The starting design was a 63-residue minibinder with two helices, set against a nucleotidyltransferase family protein from Pseudomonadota. It sat on the target mainly through its second helix and the short tail beyond it. All structures and binding changes described here came from computational prediction, and none was measured in the laboratory.

Target sequence: MPTHAQLRDIIAADPLRMRCLAHVRALALPDCWVAAGFVRSAVWDHLHRHGRSALPADIDVIWFDRARCDAAVDAEIEARLRRADASLEWSVKNQARMHLHNGDRPYRTAADAMCHWPETATAIGVRLSAEGEIEVAAPLGLDDLFALIVRPTAAFRGRKRQVYLDRLAAKRWSETWPDLRIVQG

Starting binder sequence: MRKLTRSERRSRRDPRMEKKGAEAAAAIQALEDAGDGSEDSEREIDRLQRLLNKYILVLFSSL

Computed backbone of the complex, before any changes:
Amino acid sequence: MPTHAQLRDIIAADPLRMRCLAHVRALALPDCWVAAGFVRSAVWDHLHRHGRSALPADIDVIWFDRARCDAAVDAEIEARLRRADASLEWSVKNQARMHLHNGDRPYRTAADAMCHWPETATAIGVRLSAEGEIEVAAPLGLDDLFALIVRPTAAFRGRKRQVYLDRLAAKRWSETWPDLRIVQG
Amino acid sequence: MRKLTRSERRSRRDPRMEKKGAEAAAAIQALEDAGDGSEDSEREIDRLQRLLNKYILVLFSSL
């Protein structure tokens, strides 16, 4: 069974994550995904047989629209999500504006932006289609995620390598997921 | 387990923090575009990159 199907099955069996995806689908934003720790922790909890997977502290919603790059638009969308579910910490970031803050050239899509995130296992998004199917964006593949490998993306092997290392120290993922294999970069 | 402080969480949502990151990135690009390769230029790029990295760390802290 390919890892994409395995990811879809993991998410589909998680009622809390499915509810988050439904809230985000209702926004009808272009090129919109729930990504990063939302996906990563579900898979790592599954592979560690942790039972029910807790949501991460932040629910990372990304989207891509060059016509609406004002940060205030993201803040308004966050407010809409808080009205739908105030118990969650929603983070909404239009990736069409994020290259400026990351020191990158402009991105072409949300998936292109994900290629420039710190880890291959983080560069993954899911969404719920209008037909109720789970769609996966994994521009760098799912192999590292399902192999429990924490590996920097190419963008974090040069001038940003220290960010990757500092992030590992701050996240302390091995305390929750002891089977992870951490590549120091 | 180290978590973001209250101040760090406020900073990652602060428009001025995002602006400072973008300014550092622009300054690095300008020095690279000038292309003089001097030790002074490379030292300034390194300094600006360290500053930019602090903002990038905060930016990705939610991920």
């Amino acid at each position: 069974m390919p890892t994409h199907a395995q990811l879809r099955d993991i998410i589909a069996a998680d009622p809390l994550r499915m509810r988050c995806l439904a809230h985000v689908r209702a926004l009808a934003l272009p090129d919109c995904w729930v990504a990063a720790g939302f996906v990563r922790s579900a898979v790592w909890d599954h592979l560690h047989r942790h039972g029910r997977s807790a949501l991460p502290a932040d629910i990372d919603v990304i989207w891509f629209d060059r016509a609406r790059c004002d940060a205030a638009v993201d803040a308004e969308i966050e407010a809409r999500l808080r009205r739908a579910d105030a118990s969650l910490e929603w983070s909404v970031k239009n990736q069409a504006r994020m290259h400026l803050h990351n020191g990158d050239r402009p991105y072409r899509t949300a998936a292109d932006a994900m290629c420039h995130w710190p880890e291959t296992a983080t560069a993954i998004g899911v969404r719920l289609s209008a037909e109720g199917e789970i769609e996966v964006a994994a521009p760098l593949g799912l192999d590292d995620l399902f192999a429990l490998i924490v590996r920097p993306t190419a963008a974090f092997r040069g001038r940003k390598r220290q960010v990757y290392l500092d992030r590992l120290a701050a996240k302390r993922w091995s305390e929750t997921w002891p089977d992870l294999r951490i590549v120091q970069g | 387990m180290r978590k973001l402080t209250r101040s760090e969480r406020r900073s990652r949502r602060d428009p001025r923090m995002e602006k400072k990151g973008a300014e550092a990135a622009a300054a690095i690009q300008a020095l690279e575009d000038a292309g003089d390769g001097s030790e002074d230029s490379e030292r300034e790029i390194d300094r600006l990159q360290r500053l930019l990295n602090k903002y990038i760390l905060v930016l990705f802290s939610s991920l």

Along the second helix, the binder's Asn53, Ile56, Leu57 and Phe60 met a largely nonpolar target surface formed by Trp117, Pro118, Phe156 and Val163, near the basic Arg159, Lys160 and Arg167. The binder's terminal Leu63 rested against the target's Ala36, Asp60 and Trp117. From the first helix, Glu18 lay on the target's His101 and Glu32 paired with its Arg159. Each step was compared with the working design, the best found up to that point, and a swap was carried forward only if it improved on that design.

Under the first swap, N53Y, predicted binding was far worse. The binder's Asn53 had hydrogen-bonded to the backbone of the target's Arg159 and touched Val163. Tyrosine still bonded to Arg159 and also reached Lys160, but the binder's Glu32 and Gln49 lost hold of Arg159, and Ile56 left the target's Phe156. The ring was probably too bulky for a site that suited a short amide.

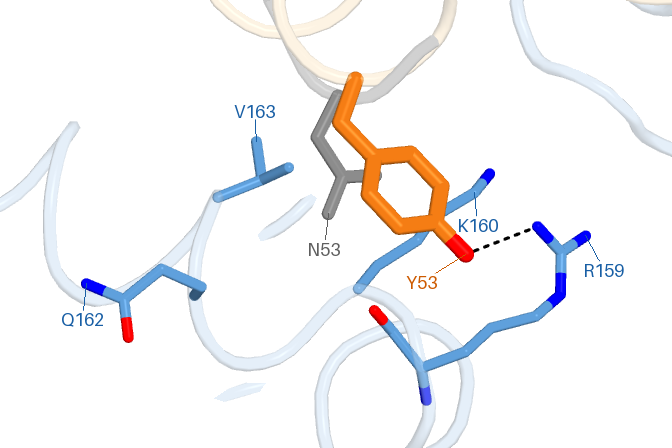
N53Y beside the target's Arg159, Lys160, Gln162 and Val163, with the old side chain gray, the new one orange and target residues blue. Dashes in these pictures mark polar contacts in a single prediction; the description keeps to bonds found in a majority of the models.

The next step combined R13K and Q49L, and predicted binding weakened relative to the working design. In the first helix, Lys13 formed salt bridges to the target's Glu78 and Glu89, where arginine had made no lasting contact. In the second, Leu49 lay against the target's Arg159 much as glutamine had. These contacts did not explain the loss, and neither swap could be blamed individually.

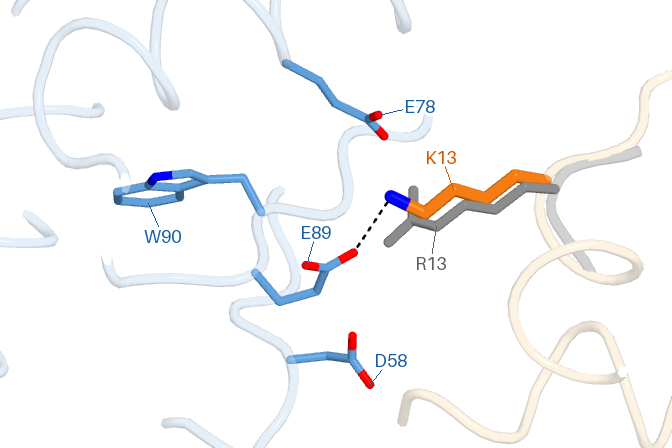
R13K with the target's Asp58, Glu78, Glu89 and Trp90.

F60R was predicted to be neutral for binding. The binder's Phe60 had nestled among the target's Asn102, Trp117, Pro118 and Phe156. Arginine gave up this packing and retained only the hydrogen bond from its backbone to the target's Arg167, while the binder's Leu59 slipped off Met98. The ring apparently mattered less than its many neighbours suggested.

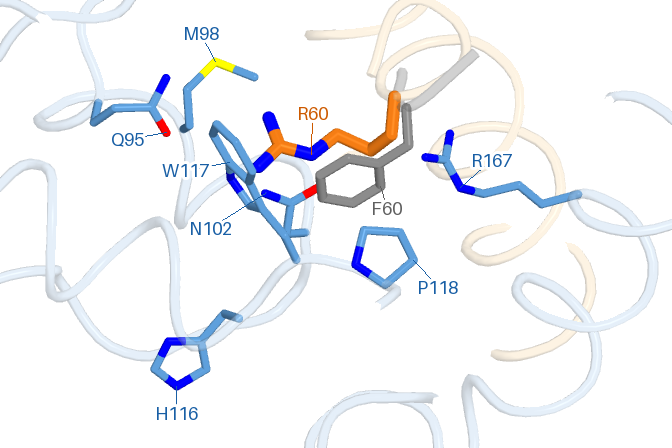
F60R among target residues including Asn102, Trp117, Pro118 and Arg167.

With L57P, modelled binding was far worse. The binder's Leu57 had lain across the target's Val163, Asp166 and Arg167, whereas the proline variant could not be placed reliably on the target. Proline lacks the amide hydrogen needed within a helix, so it plausibly distorted the main binding helix as well as removing the leucine's packing.

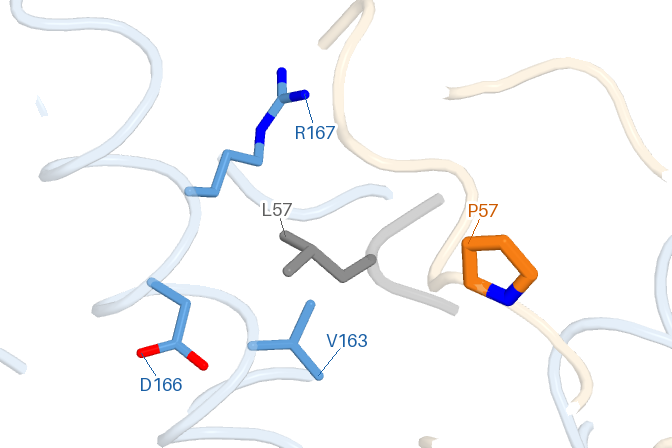
L57P, laid onto the earlier design's pose, with the target's Val163, Asp166 and Arg167.

For R2Q, the prediction was unchanged relative to the working design. Arg2, in the binder's opening loop, had no regular partner, and glutamine only grazed the target's Arg172. There was little interaction here to gain or lose.

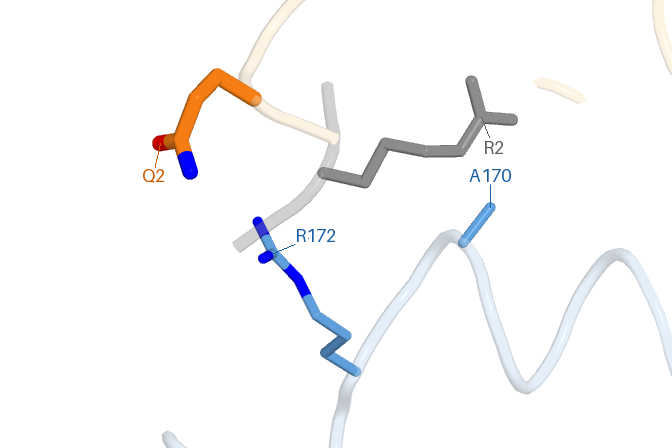
R2Q near the target's Ala170 and Arg172.

E18L was likewise neutral for predicted binding. Glu18, in the binder's first helix, had leaned on the target's His101, and leucine stayed in touch with that residue through a hydrogen bond from its own backbone. The negative charge therefore seemed dispensable.

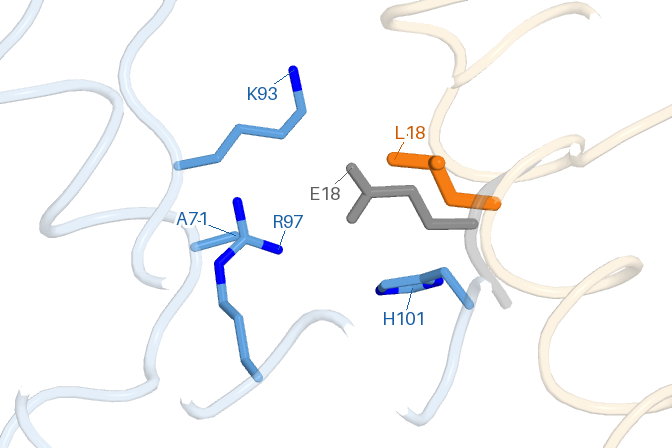
E18L with the target's Ala71, Lys93, Arg97 and His101.

Under R2A, computed binding was unaffected. Neither arginine nor alanine engaged the target consistently, which supported the view that this loop position of the binder lay outside the interface that mattered.

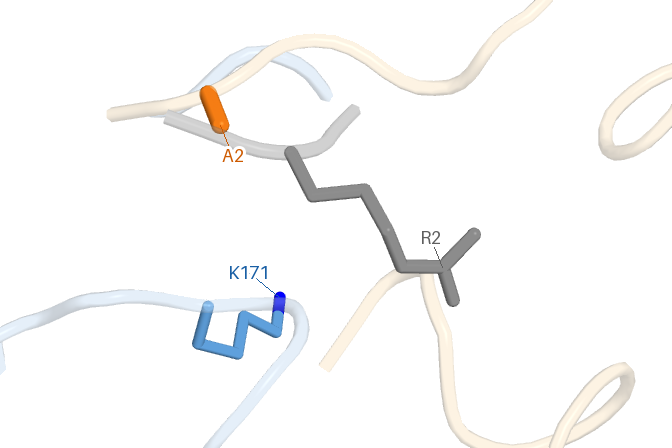
R2A, with the old binder laid onto the new pose, near the target's Lys171.

I56E weakened predicted binding. The binder's Ile56 had fitted between the target's Asn102, Phe156, Lys160 and Val163. Glutamate kept only Lys160, now as a salt bridge, and the binder's Glu18 gained another with Lys93. Meanwhile, the binder's Asn53 lost its bond to the target's Arg159 backbone, Leu57 left Val163, and Phe60 left Trp117. The new charge pairs apparently could not replace a nonpolar side chain that helped to seat the whole helix.

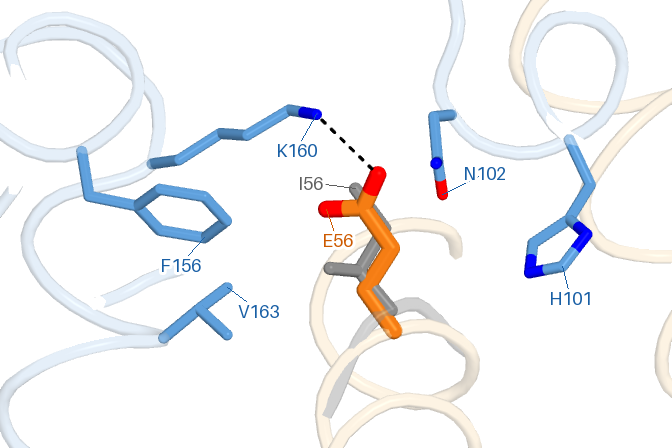
I56E with the target's His101, Asn102, Phe156, Lys160 and Val163.

Together, A24V and L63M were favorable for predicted binding, and both entered the working design. Position 24, in the first helix, had no persistent target contact before or after. At the binder's tail, Met63 kept the leucine's packing on the target's Ala36 and Trp117 and its backbone bond to Arg40, gave up Asp60, and added backbone bonds to Arg167 and Lys171. The binder's Arg9 also paired with the target's Glu89, and Phe60 settled against Arg167. Flexible methionine may have let the chain end approach these basic residues, although the contributions of the two swaps were not separated.

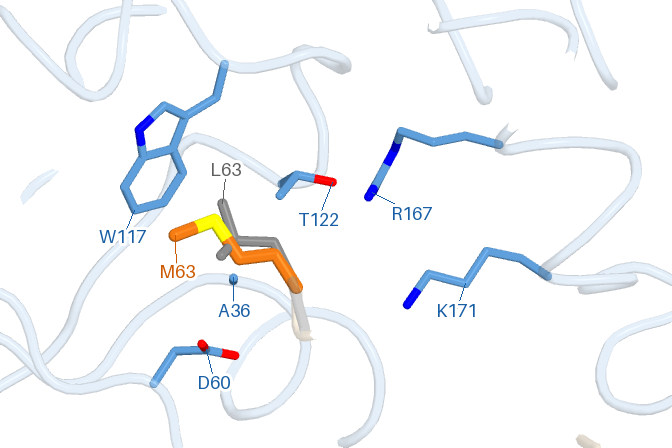
L63M with the target's Ala36, Asp60, Trp117, Thr122, Arg167 and Lys171.

Under G21A, predicted binding was better, and the swap was carried forward. Gly21, in the binder's first helix, had not engaged the target, whereas the alanine methyl group rested on the target's His101. Alanine also favors a helix more than glycine does, and either effect could have helped. The gain came despite the binder's Arg9, Leu59 and Phe60 parting from the target's Glu89, Met98 and Arg167, respectively.

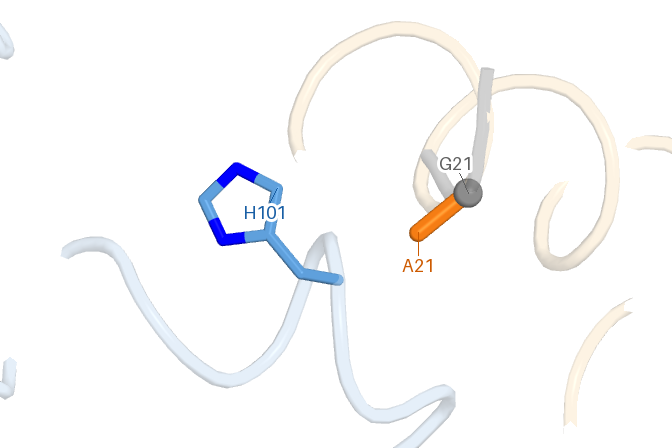
G21A beside the target's His101.

D14N left the prediction unchanged relative to the working design. The first-helix Asp14 had formed a salt bridge with the target's Lys93, which the uncharged asparagine merely brushed. New interactions may have compensated: the binder's Arg6 paired with the target's Asp58, Arg10 bonded to the backbone of Trp90, and the Leu59 backbone bonded to Lys93.

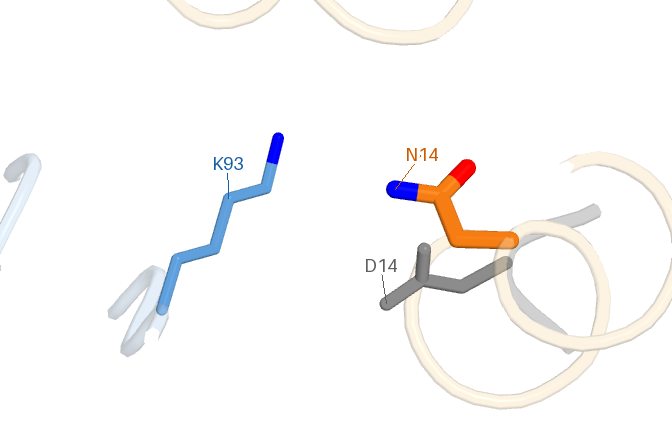
D14N beside the target's Lys93.

F60M was neutral for modelled binding. Methionine preserved the packing on the target's Pro118 and Phe156 and the backbone bond to Arg167, but no longer reached Asn102 or Trp117, and the binder's Ile56 lost Phe156. As with arginine earlier, removing the ring cost little, and the backbone bond was common to every residue tried here.

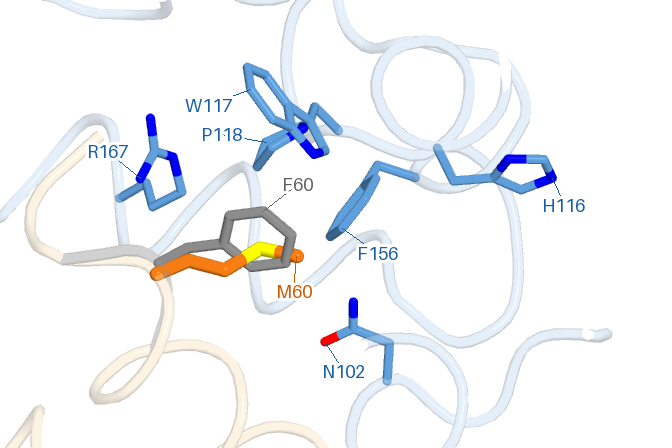
F60M among the target's Asn102, His116, Trp117, Pro118, Phe156 and Arg167.

With Q49N, predicted binding was unaffected. The shorter amide scarcely reached the target's Arg159, on which the binder's Gln49 had rested, and Glu32 lost its salt bridge to the same arginine. The binder's Arg6 and Arg10 picked up the target's Asp58 and Ser91, respectively. Side-chain contacts to Arg159 thus appeared expendable, or at least replaceable.

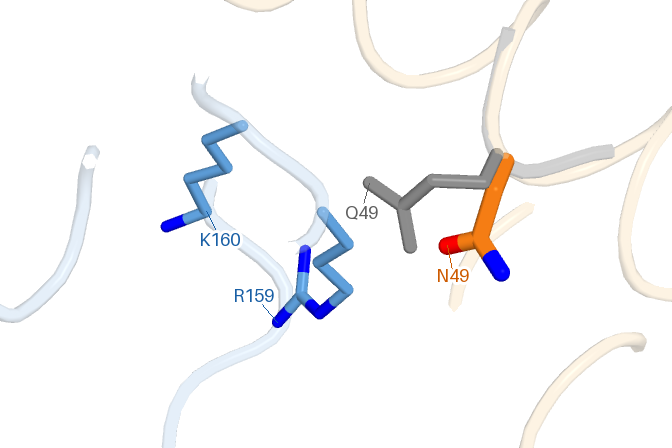
Q49N with the target's Arg159 and Lys160.

For E18Q, computed binding remained level with the working design. By this stage the binder's Glu18 formed a salt bridge to the target's Arg97 besides touching His101. Glutamine substituted a hydrogen bond to Arg97, kept His101 and added Leu100. Smaller gains elsewhere included a backbone bond from the binder's Tyr55 to His101. This agreed with the leucine result that position 18 did not need a charge.

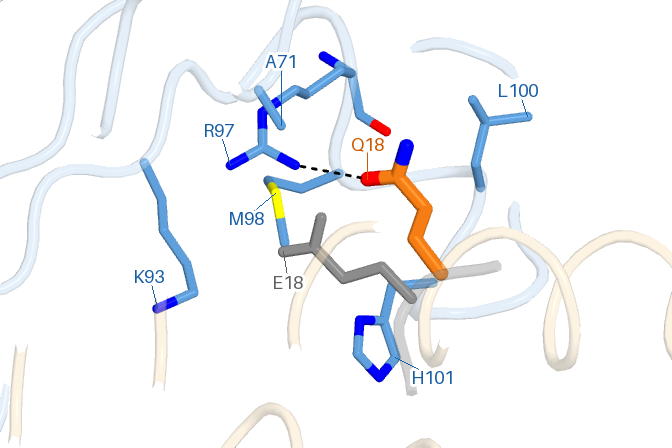
E18Q with target residues including Arg97, Leu100 and His101.

The pair I56Y and S62R was unfavorable for predicted binding. Tyr56 hydrogen-bonded to the backbone of the target's His101 and Asn102 and kept Lys160 and Val163, but lost Phe156. In the tail, Arg62 exchanged the serine's hydrogen bond to the target's Asp60 for a salt bridge to Asp58. Although the first helix gained some contacts, the binder's Leu57 left the target's Val163, and Phe60 left Asn102 and Trp117. The resemblance to I56E suggested that tyrosine had unsettled the second helix, but S62R may have contributed.

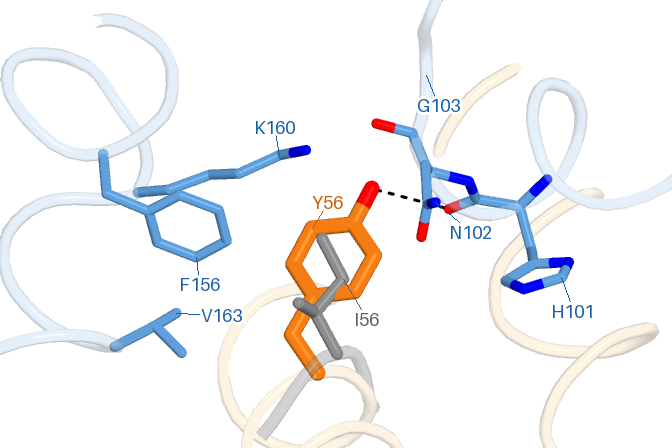
I56Y with the target's His101, Asn102, Gly103, Phe156, Lys160 and Val163.

Under R6H, binding was predicted to stay about the same. Arg6, early in the binder's first helix, had lain against the target's Glu89 and formed a salt bridge with it, while histidine found no regular partner. This charge pair was probably too peripheral to contribute much.

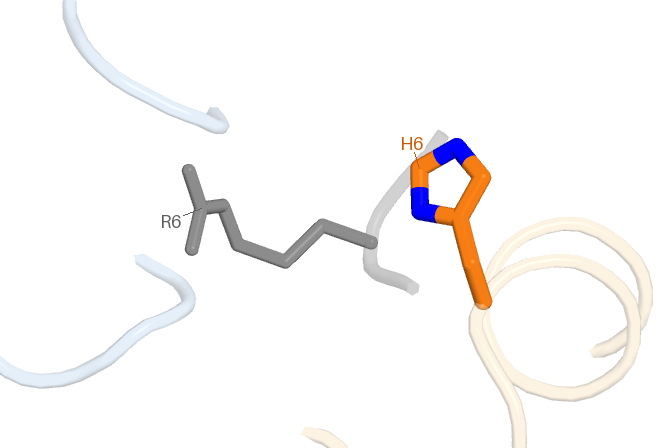
R6H, with the old binder laid onto the new pose and no target residue close enough to be drawn.

P15V improved predicted binding and joined the working design. The binder's Pro15 had made no sustained contact, and valine only skimmed the target's Ala71. The larger changes were nearby, where the binder's Arg6 paired with the target's Asp58, and Arg10 bonded to the Trp90 backbone and rested on Ser91. Since those contacts had also appeared in neutral steps, they were unlikely to be the whole explanation. Removing proline may have made the first helix more regular.

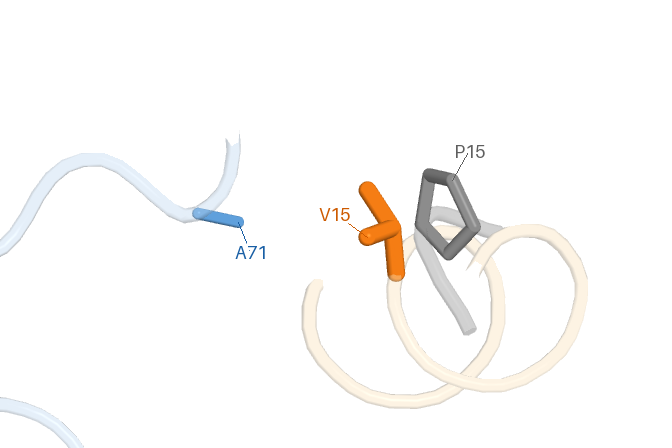
P15V near the target's Ala71.

R10F with A21F was strongly unfavorable for predicted binding. The binder's Arg10 had engaged the target's Asp58, Trp90 and Ser91, despite lying near the like-charged Lys93. Phenylalanine lay instead on the target's Ala71 and Ala75, while Phe21 spread from His101 onto Asn102 and Gly103. The binder shifted, with Ser11 and Asp14 moving toward the target's Ala71 region and Arg6 losing Asp58 and the Ala57 backbone. Lost polar contacts at position 10, excess bulk at position 21, or both could have been responsible.

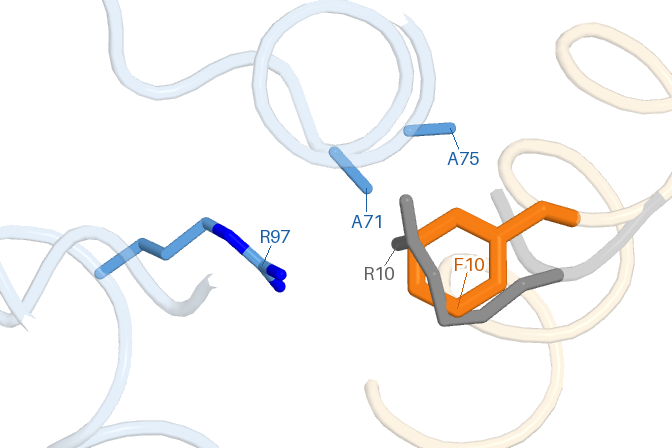
R10F, with the old binder laid onto the new pose, near the target's Ala71, Ala75 and Arg97.

The best design overall carried P15V, G21A, A24V and L63M. It was predicted to bind far better than the starting design, and its interface was modelled with confidence.

Final binder sequence: MRKLTRSERRSRRDVRMEKKAAEVAAAIQALEDAGDGSEDSEREIDRLQRLLNKYILVLFSSM

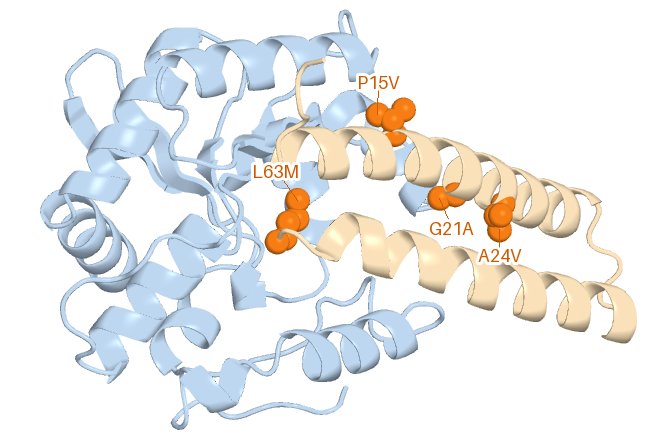
The whole final complex, with the target pale blue, the binder pale orange and the side chains that differ from the start shown as orange spheres.

The predictions favored, above all, an intact second helix against the target's Phe156, Arg159, Lys160 and Val163. This called for a compact hydrogen-bonding residue at binder position 53 and aliphatic side chains at 56 and 57, as supplied by asparagine, isoleucine and leucine. Tyrosine at 53, glutamate at 56 and proline at 57 were each detrimental, and tyrosine at 56 was suspect. Methionine at 63, tested only alongside valine at 24, suited the target's Ala36 and Trp117, with its backbone bonded to Arg167 and Lys171.

In the binder's first helix, the predictions favored valine over proline at 15 and a small alanine at 21, facing the target's His101. Arg10 and its neighbours supplied polar partners for the target's Asp58 and the stretch from Glu89 to Lys93, and placing phenylalanine at both 10 and 21 was best avoided. Binder positions 2, 6, 14, 18 and 60 tolerated the swaps tried, as did 49 with asparagine. Added salt bridges did not by themselves improve predicted binding, which seemed to depend more on regular helices and side chains sized to fit the target's surface.